Side-chain swaps in a minibinder against a RelE/ParE family toxin

The target was a type II toxin-antitoxin system RelE/ParE family toxin from Flavobacteriaceae.

Target sequence: MKNLVFTQEALFDVEEIVFWYENQRLGLSFDFELCLEAQLEYLLKNPNSFQLKYKNVKIIFLKRFPYGLHYIVEKNQIYVIGVFHTSKSPKNWNERIKSSK

Starting binder: DYVEAFIEFAERSLEVFEKVFEERKRQGQLTEEFLEKFAERINRSIDRLARRVANAARAGELSSDEYRQAITILRAMEALADEVREAEEELRQ

Predicted structure:
């Protein structure tokens, strides 16, 4: 049975996104959180059903919001290492891998 | 199972709520529309966290430390929601 944990950097990503949407339109951040939660439940049931892969990092995308969940699957754990806007470049993805350990 | 991550997520959302409220207060932008919608937003997070904690507790998947952390967050969210409602009522006077 796998547990899912967020790295501190990934938690910060979520905090910044929620803050952004709260400043755009009241209540929109809640829709983002529900969408995130739904994708986390899917990820727990389907950890290897990814849409993209780079090195040992797998990516699945949120519905309705332009963000991807970047995660690593290990024996007993799934690590979400980043929640990145879809416009973010692969160079930025690689930087997160180096700092997430 | 992700109850620990969910509790941490809830804590980060609380920090966002506190930051947003303080910024709007500092800027003199606590409008009636904002306060009403913001209280609803906080209450939805309270309900969601409370349900997740109750479900995890029933399943035996919630440690004592996780329970204490979640209750602390819930109480802080409830206190903030109360403060927001009080500010809303003052505007209506």
């Amino acid at each position: 049975m796998k547990n899912l944990v967020f790295t501190q950097e990934a938690l910060f990503d979520v905090e910044e996104i929620v803050f952004w949407y709260e400043n755009q339109r009241l209540g929109l951040s809640f829709d983002f959180e529900l969408c995130l939660e739904a994708q986390l439940e899917y990820l727990l049931k389907n950890p290897n059903s990814f849409q993209l892969k780079y090195k040992n990092v797998k990516i699945i995308f949120l519905k309705r919001f332009p963000y991807g969940l970047h995660y690593i699957v290990e024996k007993n754990q799934i690590y979400v290492i980043g929640v990145f806007h879809t416009s973010k470049s692969p160079k930025n993805w690689n930087e997160r891998i180096k700092s997430s350990k | 199972d992700y109850v620990e991550a969910f509790i941490e997520f809830a804590e980060r959302s609380l920090e966002v709520f506190e930051k947003v409220f303080e910024e709007r207060k500092r800027q003199g932008q606590l409008t009636e529309e904002f306060l009403e919608k913001f209280a609803e937003r906080i209450n939805r997070s309270i309900d969601r966290l409370a349900r997740r904690v109750a479900n995890a507790a029933r399943a035996g998947e919630l440690s004592s430390d996780e329970y204490r952390q979640a209750i602390t967050i819930l109480r802080a969210m409830e206190a903030l929601a109360d403060e927001v409602r009080e500010a809303e009522e003052e505007l209506r006077q």

All structures and effects on binding described here were computed by modelling the interface, and none was measured.

Introducing E33V into the binder decreased its predicted affinity, and the starting design remained the baseline. Binder E33, on helix 2, had only grazed target L26. The valine variant could not be placed reliably on the target, and so marginal a contact did not explain the loss.

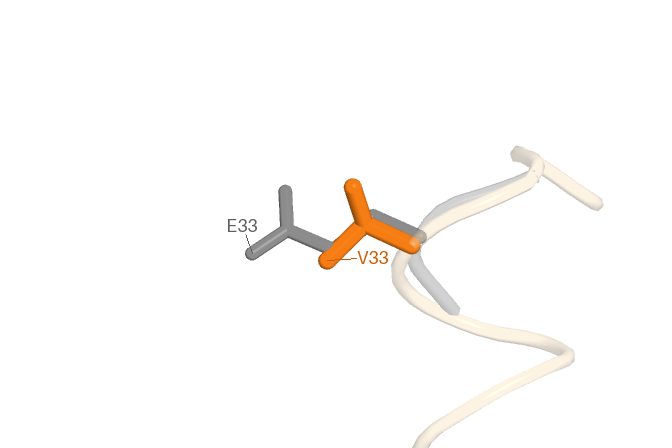
E33V laid onto the earlier pose, with no target residue close enough to draw; close-ups show the old side chain in gray, the new one in orange and target residues in blue. The close-ups each come from a single predicted structure, whose polar contacts are dashed; some don't hold up in repeat predictions, and the text doesn't count them.

With F6M, what we got was a decline in predicted binding. Binder F6, on helix 1, had rested against target E37, whereas the methionine design had no dependable pose. A flat, rigid ring may have covered the glutamate's carbon chain better than a flexible methionine could.

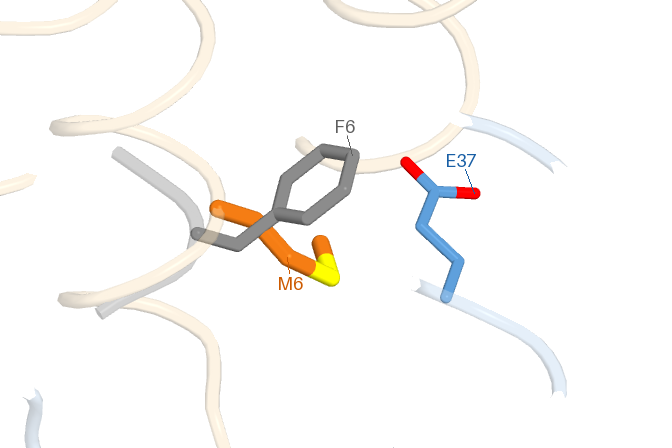
Binder F6M with target E37.

For A5F+S45Y, predicted affinity fell far below the baseline. Binder A5 on helix 1 had lightly brushed target L4 and F6, as had binder S45 on helix 2 with target F30 and E33. Aromatic rings could have crowded either site, but the new complex was uncertain and neither swap could be singled out.

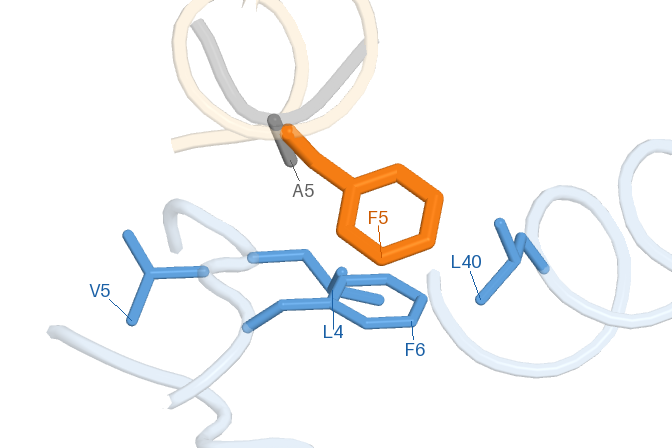
Binder A5F laid onto the earlier pose, with target L4, V5, F6 and L40.

In the R52M variant, modelled recognition of the target was poorer. Binder R52, on helix 2, had formed salt bridges with target E37 and E41. No reliable pose emerged with methionine, which keeps some of the length but none of the charge, so this acidic patch probably needed a positive partner.

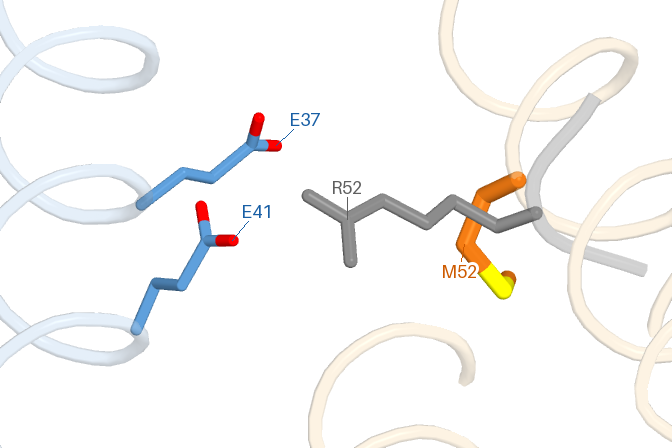
Binder R52M with target E37 and E41.

Introducing D1K lowered the predicted affinity and left the binder's placement in doubt. Binder D1, in the N-terminal loop, had hydrogen-bonded to target L4, backbone to backbone. Lysine has the same backbone groups, so that contact offered no clear explanation.

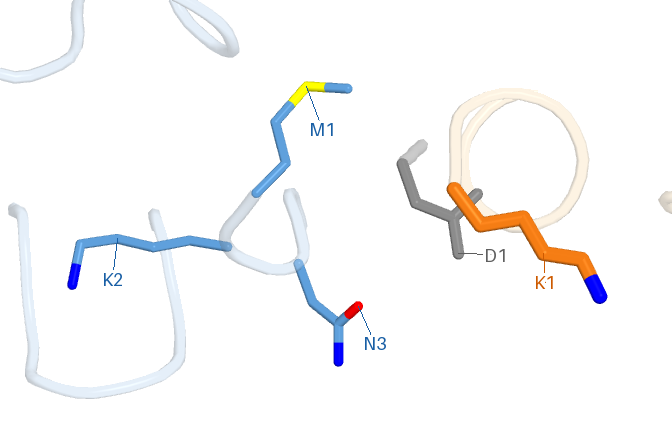
Binder D1K with target M1, K2 and N3.

Combining D1W+R48K brought a large decline in predicted binding. Binder D1 had made its backbone bond to target L4, while binder R48 on helix 2 had lain against target L34 and paired with target E37. This design put a bulky ring at the terminus and shortened a basic side chain, but it gave no trustworthy pose and could not separate the two effects.

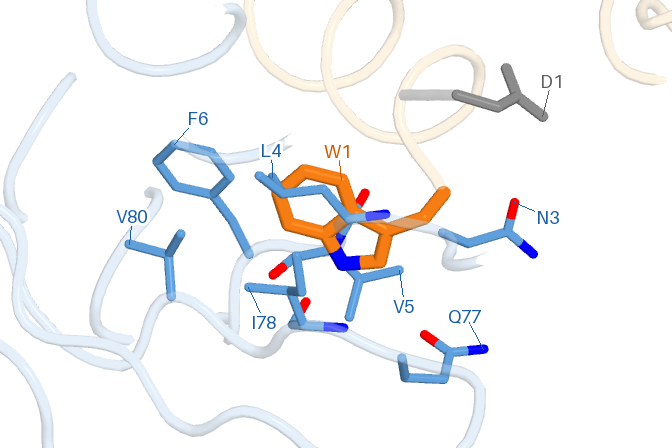
Binder D1W laid onto the earlier pose, with target N3, L4, V5, F6, Q77, I78 and V80.

For S13T, predicted affinity rose far above the baseline, and the swap was carried forward. Serine and threonine at this helix 1 position both hydrogen-bonded to target E33, so the contacts alone did not account for the gain. Threonine's extra methyl group may have steadied the hydroxyl or filled a little space beside it.

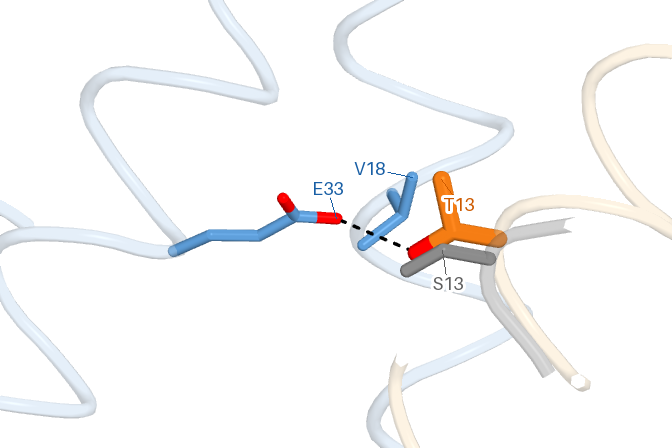
Binder S13T with target V18 and E33.

In the K19R variant, modelled recognition was better, and this became the baseline. Binder K19, on helix 1, had lain against target F19 and formed a salt bridge with target E15. Arginine kept both and also reached target E16. Its broad guanidinium group was plausibly better suited to spanning neighbouring carboxylates.

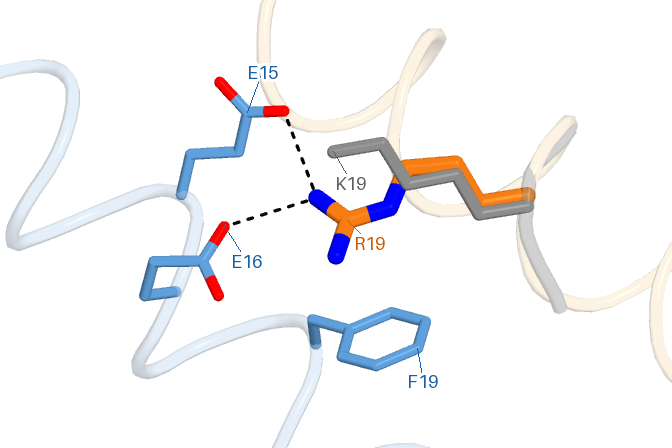
Binder K19R with target E15, E16 and F19.

Introducing V16A sharply decreased the predicted affinity. Binder V16, on helix 1, had nestled against target E15, V18 and F19, and the alanine design could not be positioned with confidence. Trimming the side chain presumably left this largely hydrophobic patch underfilled, with nothing else changed to compensate.

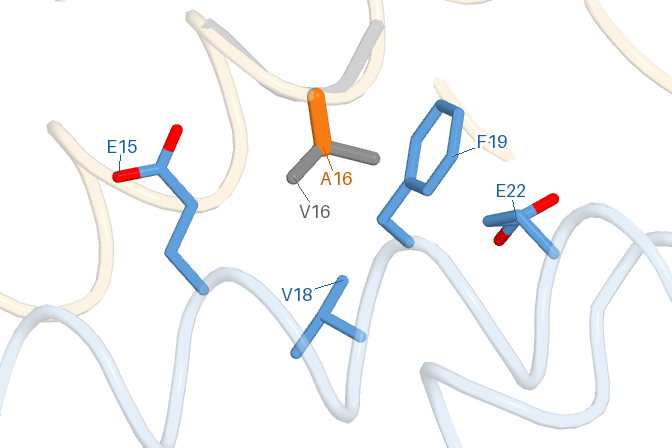
Binder V16A laid onto the earlier pose, with target E15, V18, F19 and E22.

With S45T came a steep decline in predicted binding, and no convincing complex. Binder S45 had made only glancing contact with target F30 and E33, which did little to explain so large an effect. A branched side chain may have been too much for the space, and crowding here would also fit the earlier design containing S45Y.

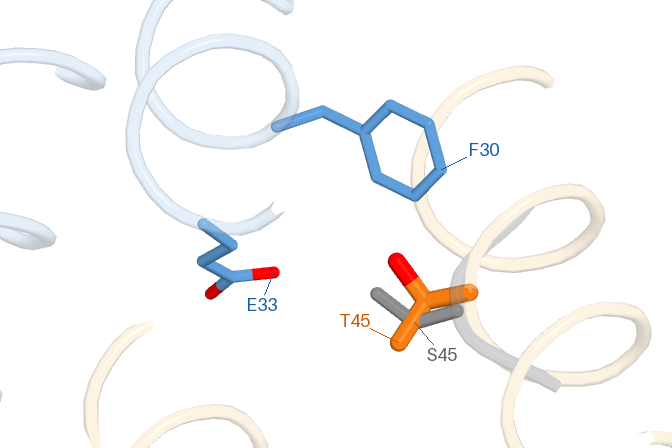
Binder S45T laid onto the earlier pose, with target F30 and E33.

For A5V, predicted affinity improved over the baseline, and the swap was kept. Where alanine had just brushed the target's strand residues L4 and F6, valine sat firmly against both, suggesting a small hydrophobic gap had been filled. Binder F9 also gained contact with target E37, and the like-charge approach between binder E15 and target E15 disappeared. The gain came despite binder D1 losing its backbone bond to target L4 and binder R41 losing its nonpolar contact with target E22.

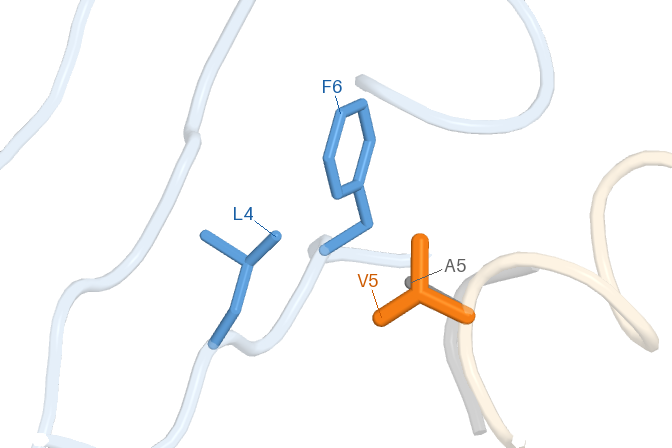
Binder A5V with target L4 and F6.

In the V16A+V20L variant, modelled recognition was better, making it the new baseline. Binder A16 still touched target V18 and F19 but gave up target E15. A turn along helix 1, binder L20 kept valine's contacts with target F19 and E22 and extended to N23. Binder R24 gained hydrogen bonding to target N23, while binder E15 moved back against target E15.

V16A alone had been very costly, so the larger leucine may have made up for the smaller alanine. That remained an inference, since V20L was never tried alone and A5V had entered the baseline in the meantime.

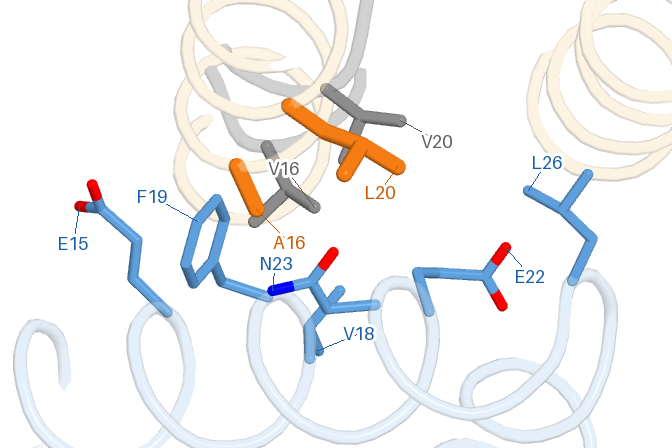
Binder V16A+V20L with target E15, V18, F19, E22, N23 and L26.

Introducing E8Q left the predicted affinity about the same, and the baseline stood. Glutamate and glutamine at this helix 1 position both leaned on target L11. The contact presumably ran through the carbon chain they share, with the charge mattering little.

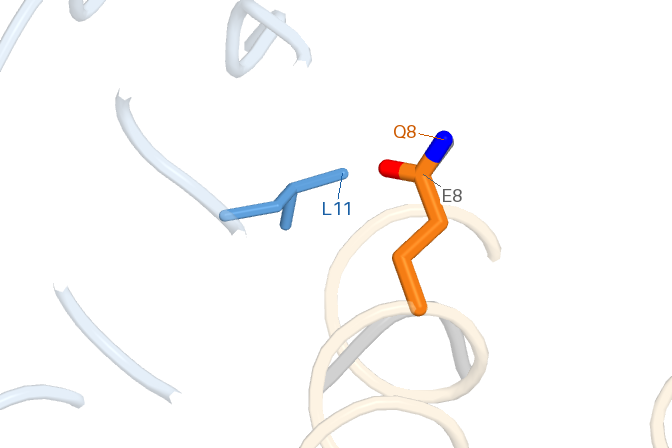
Binder E8Q with target L11.

With R48K there was no real shift in predicted binding, and the swap was not kept. In the baseline, binder R48 touched target F30 and L34 and formed a salt bridge with E37. Lysine lost target L34, kept the others and added a salt bridge to target E33, apparently an even trade. This cast suspicion on D1W in the earlier pair, although the background had since changed.

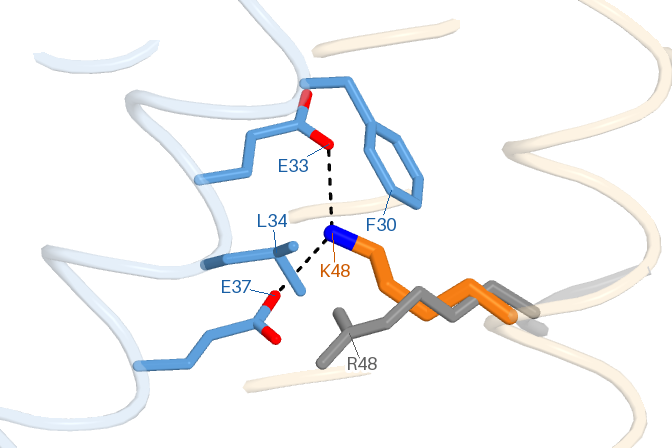
Binder R48K with target F30, E33, L34 and E37.

For R48Y, predicted affinity stayed near the baseline, which again stood. Tyrosine lay across target F30, L34 and E37 and replaced arginine's salt bridge to E37 with a hydrogen bond. Elsewhere, binder F6 lost target E37, binder K37 lost target L26, binder R41 lost its salt bridge to target E33, and binder D1 came near the like-charged target E41. Position 48 evidently did not need a charge, perhaps because a long side chain with a hydrogen-bond donor served just as well.

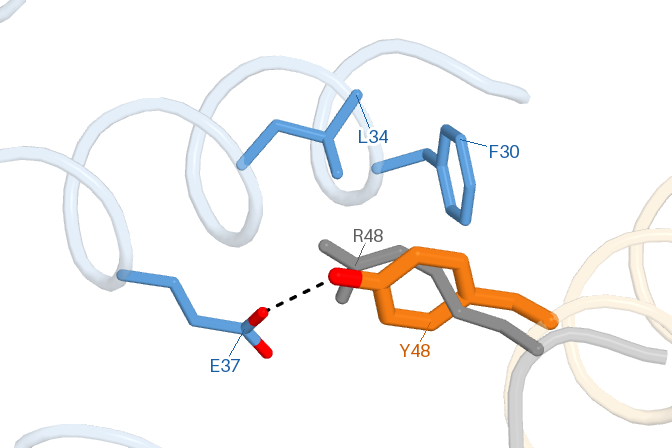
Binder R48Y with target F30, L34 and E37.

In the E15K variant, modelled recognition was essentially intact, and the baseline was unchanged. Binder E15, on helix 1, had sat against target E15, acid beside acid. Lysine kept the contact and removed the like-charge pairing but formed no salt bridge, while binder R12 gained a hydrogen bond to target Q8. The apparent repulsion had probably been costing little.

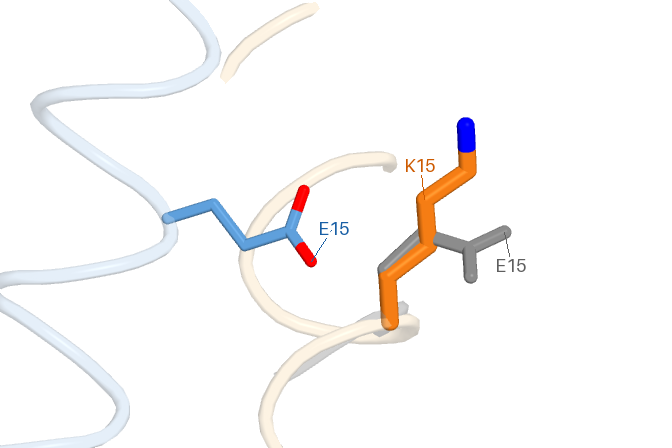
Binder E15K with target E15.

Introducing E15Q+R41Y decreased the predicted affinity. Binder Q15 stayed against target E15 without the charge conflict. On helix 2, binder R41 had touched target E22 and F30, formed salt bridges with E22 and E33, and hydrogen-bonded to S29. Tyrosine lay against target L26, G27 and F30 and made none of those polar links. Binder K37 also lost target L26, and binder R48 exchanged its contact with target L34 for a salt bridge to target E33. Since lysine had been tolerated at position 15, losing the arginine's network was the likelier cause, though neither swap was tested alone.

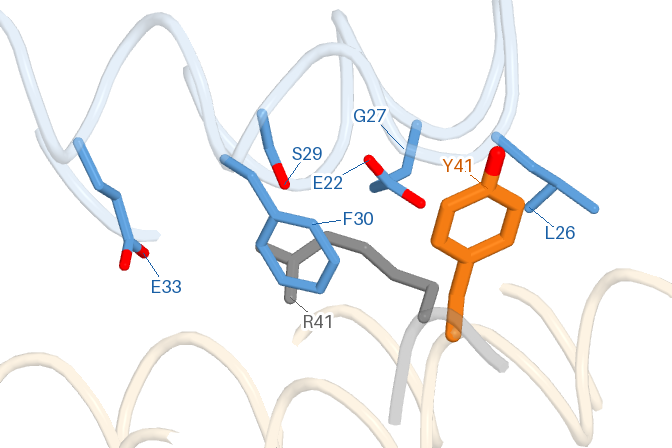
Binder R41Y with target E22, L26, G27, S29, F30 and E33.

With F38L we got a decline in predicted binding. Both phenylalanine and leucine at this helix 2 position touched L26 in a target loop, so the contacts did not explain the difference. The larger ring may have covered L26 more fully or better supported the binder's own helices.

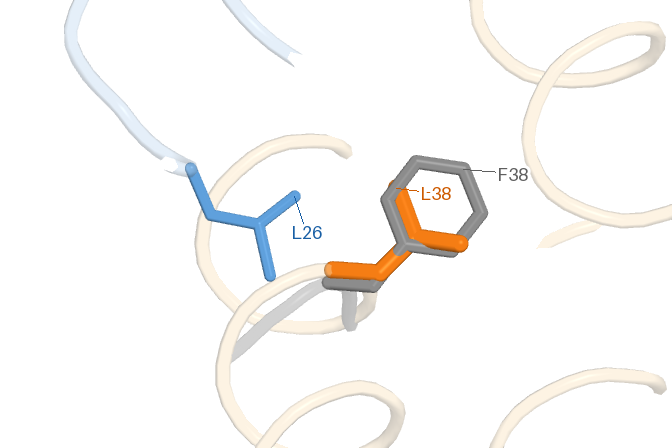
Binder F38L with target L26.

The best design overall was the baseline reached with V16A+V20L, carrying A5V+S13T+V16A+K19R+V20L. Its predicted binding was far better than the starting design's, and its interface was modelled with confidence.

Final binder: DYVEVFIEFAERTLEAFERLFEERKRQGQLTEEFLEKFAERINRSIDRLARRVANAARAGELSSDEYRQAITILRAMEALADEVREAEEELRQ

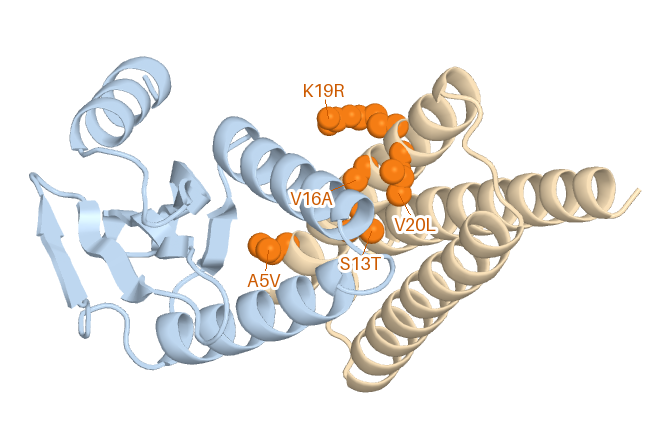
The final complex, with the target in pale blue, the binder in pale orange and the side chains that differ from the start as orange spheres.

Taken together, the predictions favored a helix 1 with closely fitted hydrophobic side chains. That meant valine at binder position 5 against target L4 and F6, phenylalanine at 6 against target E37, and alanine at 16 together with leucine at 20 over target V18, F19, E22 and N23. Threonine was strongly preferred to serine at 13 for the hydrogen bond to target E33. Binder Y2, against target E41 and L44, and binder F9, among target F6, L11, V14, L36, E37 and L40, also carried the modelled interface, though neither was varied. On helix 2, phenylalanine was preferred at 38, joining binder F34 and K37 around target L26.

The predictions also favored arginines facing the target's glutamates: binder R19 by target E15 and E16, binder R52 by target E37 and, less certainly, binder R41 between target E22 and E33. Binder R12 supplied another, untested, salt bridge to target E15. Binder positions 8, 15 and 48 were more forgiving, accepting changes of charge with little predicted effect. The changes to avoid, on these computations, were enlarging binder S45, shrinking position 16 on its own, replacing binder F6 or F38 with the aliphatic residues tried, and removing the charge of binder R52 or probably R41. Binder D1 and E33 were also best left alone, for reasons their contacts did not reveal.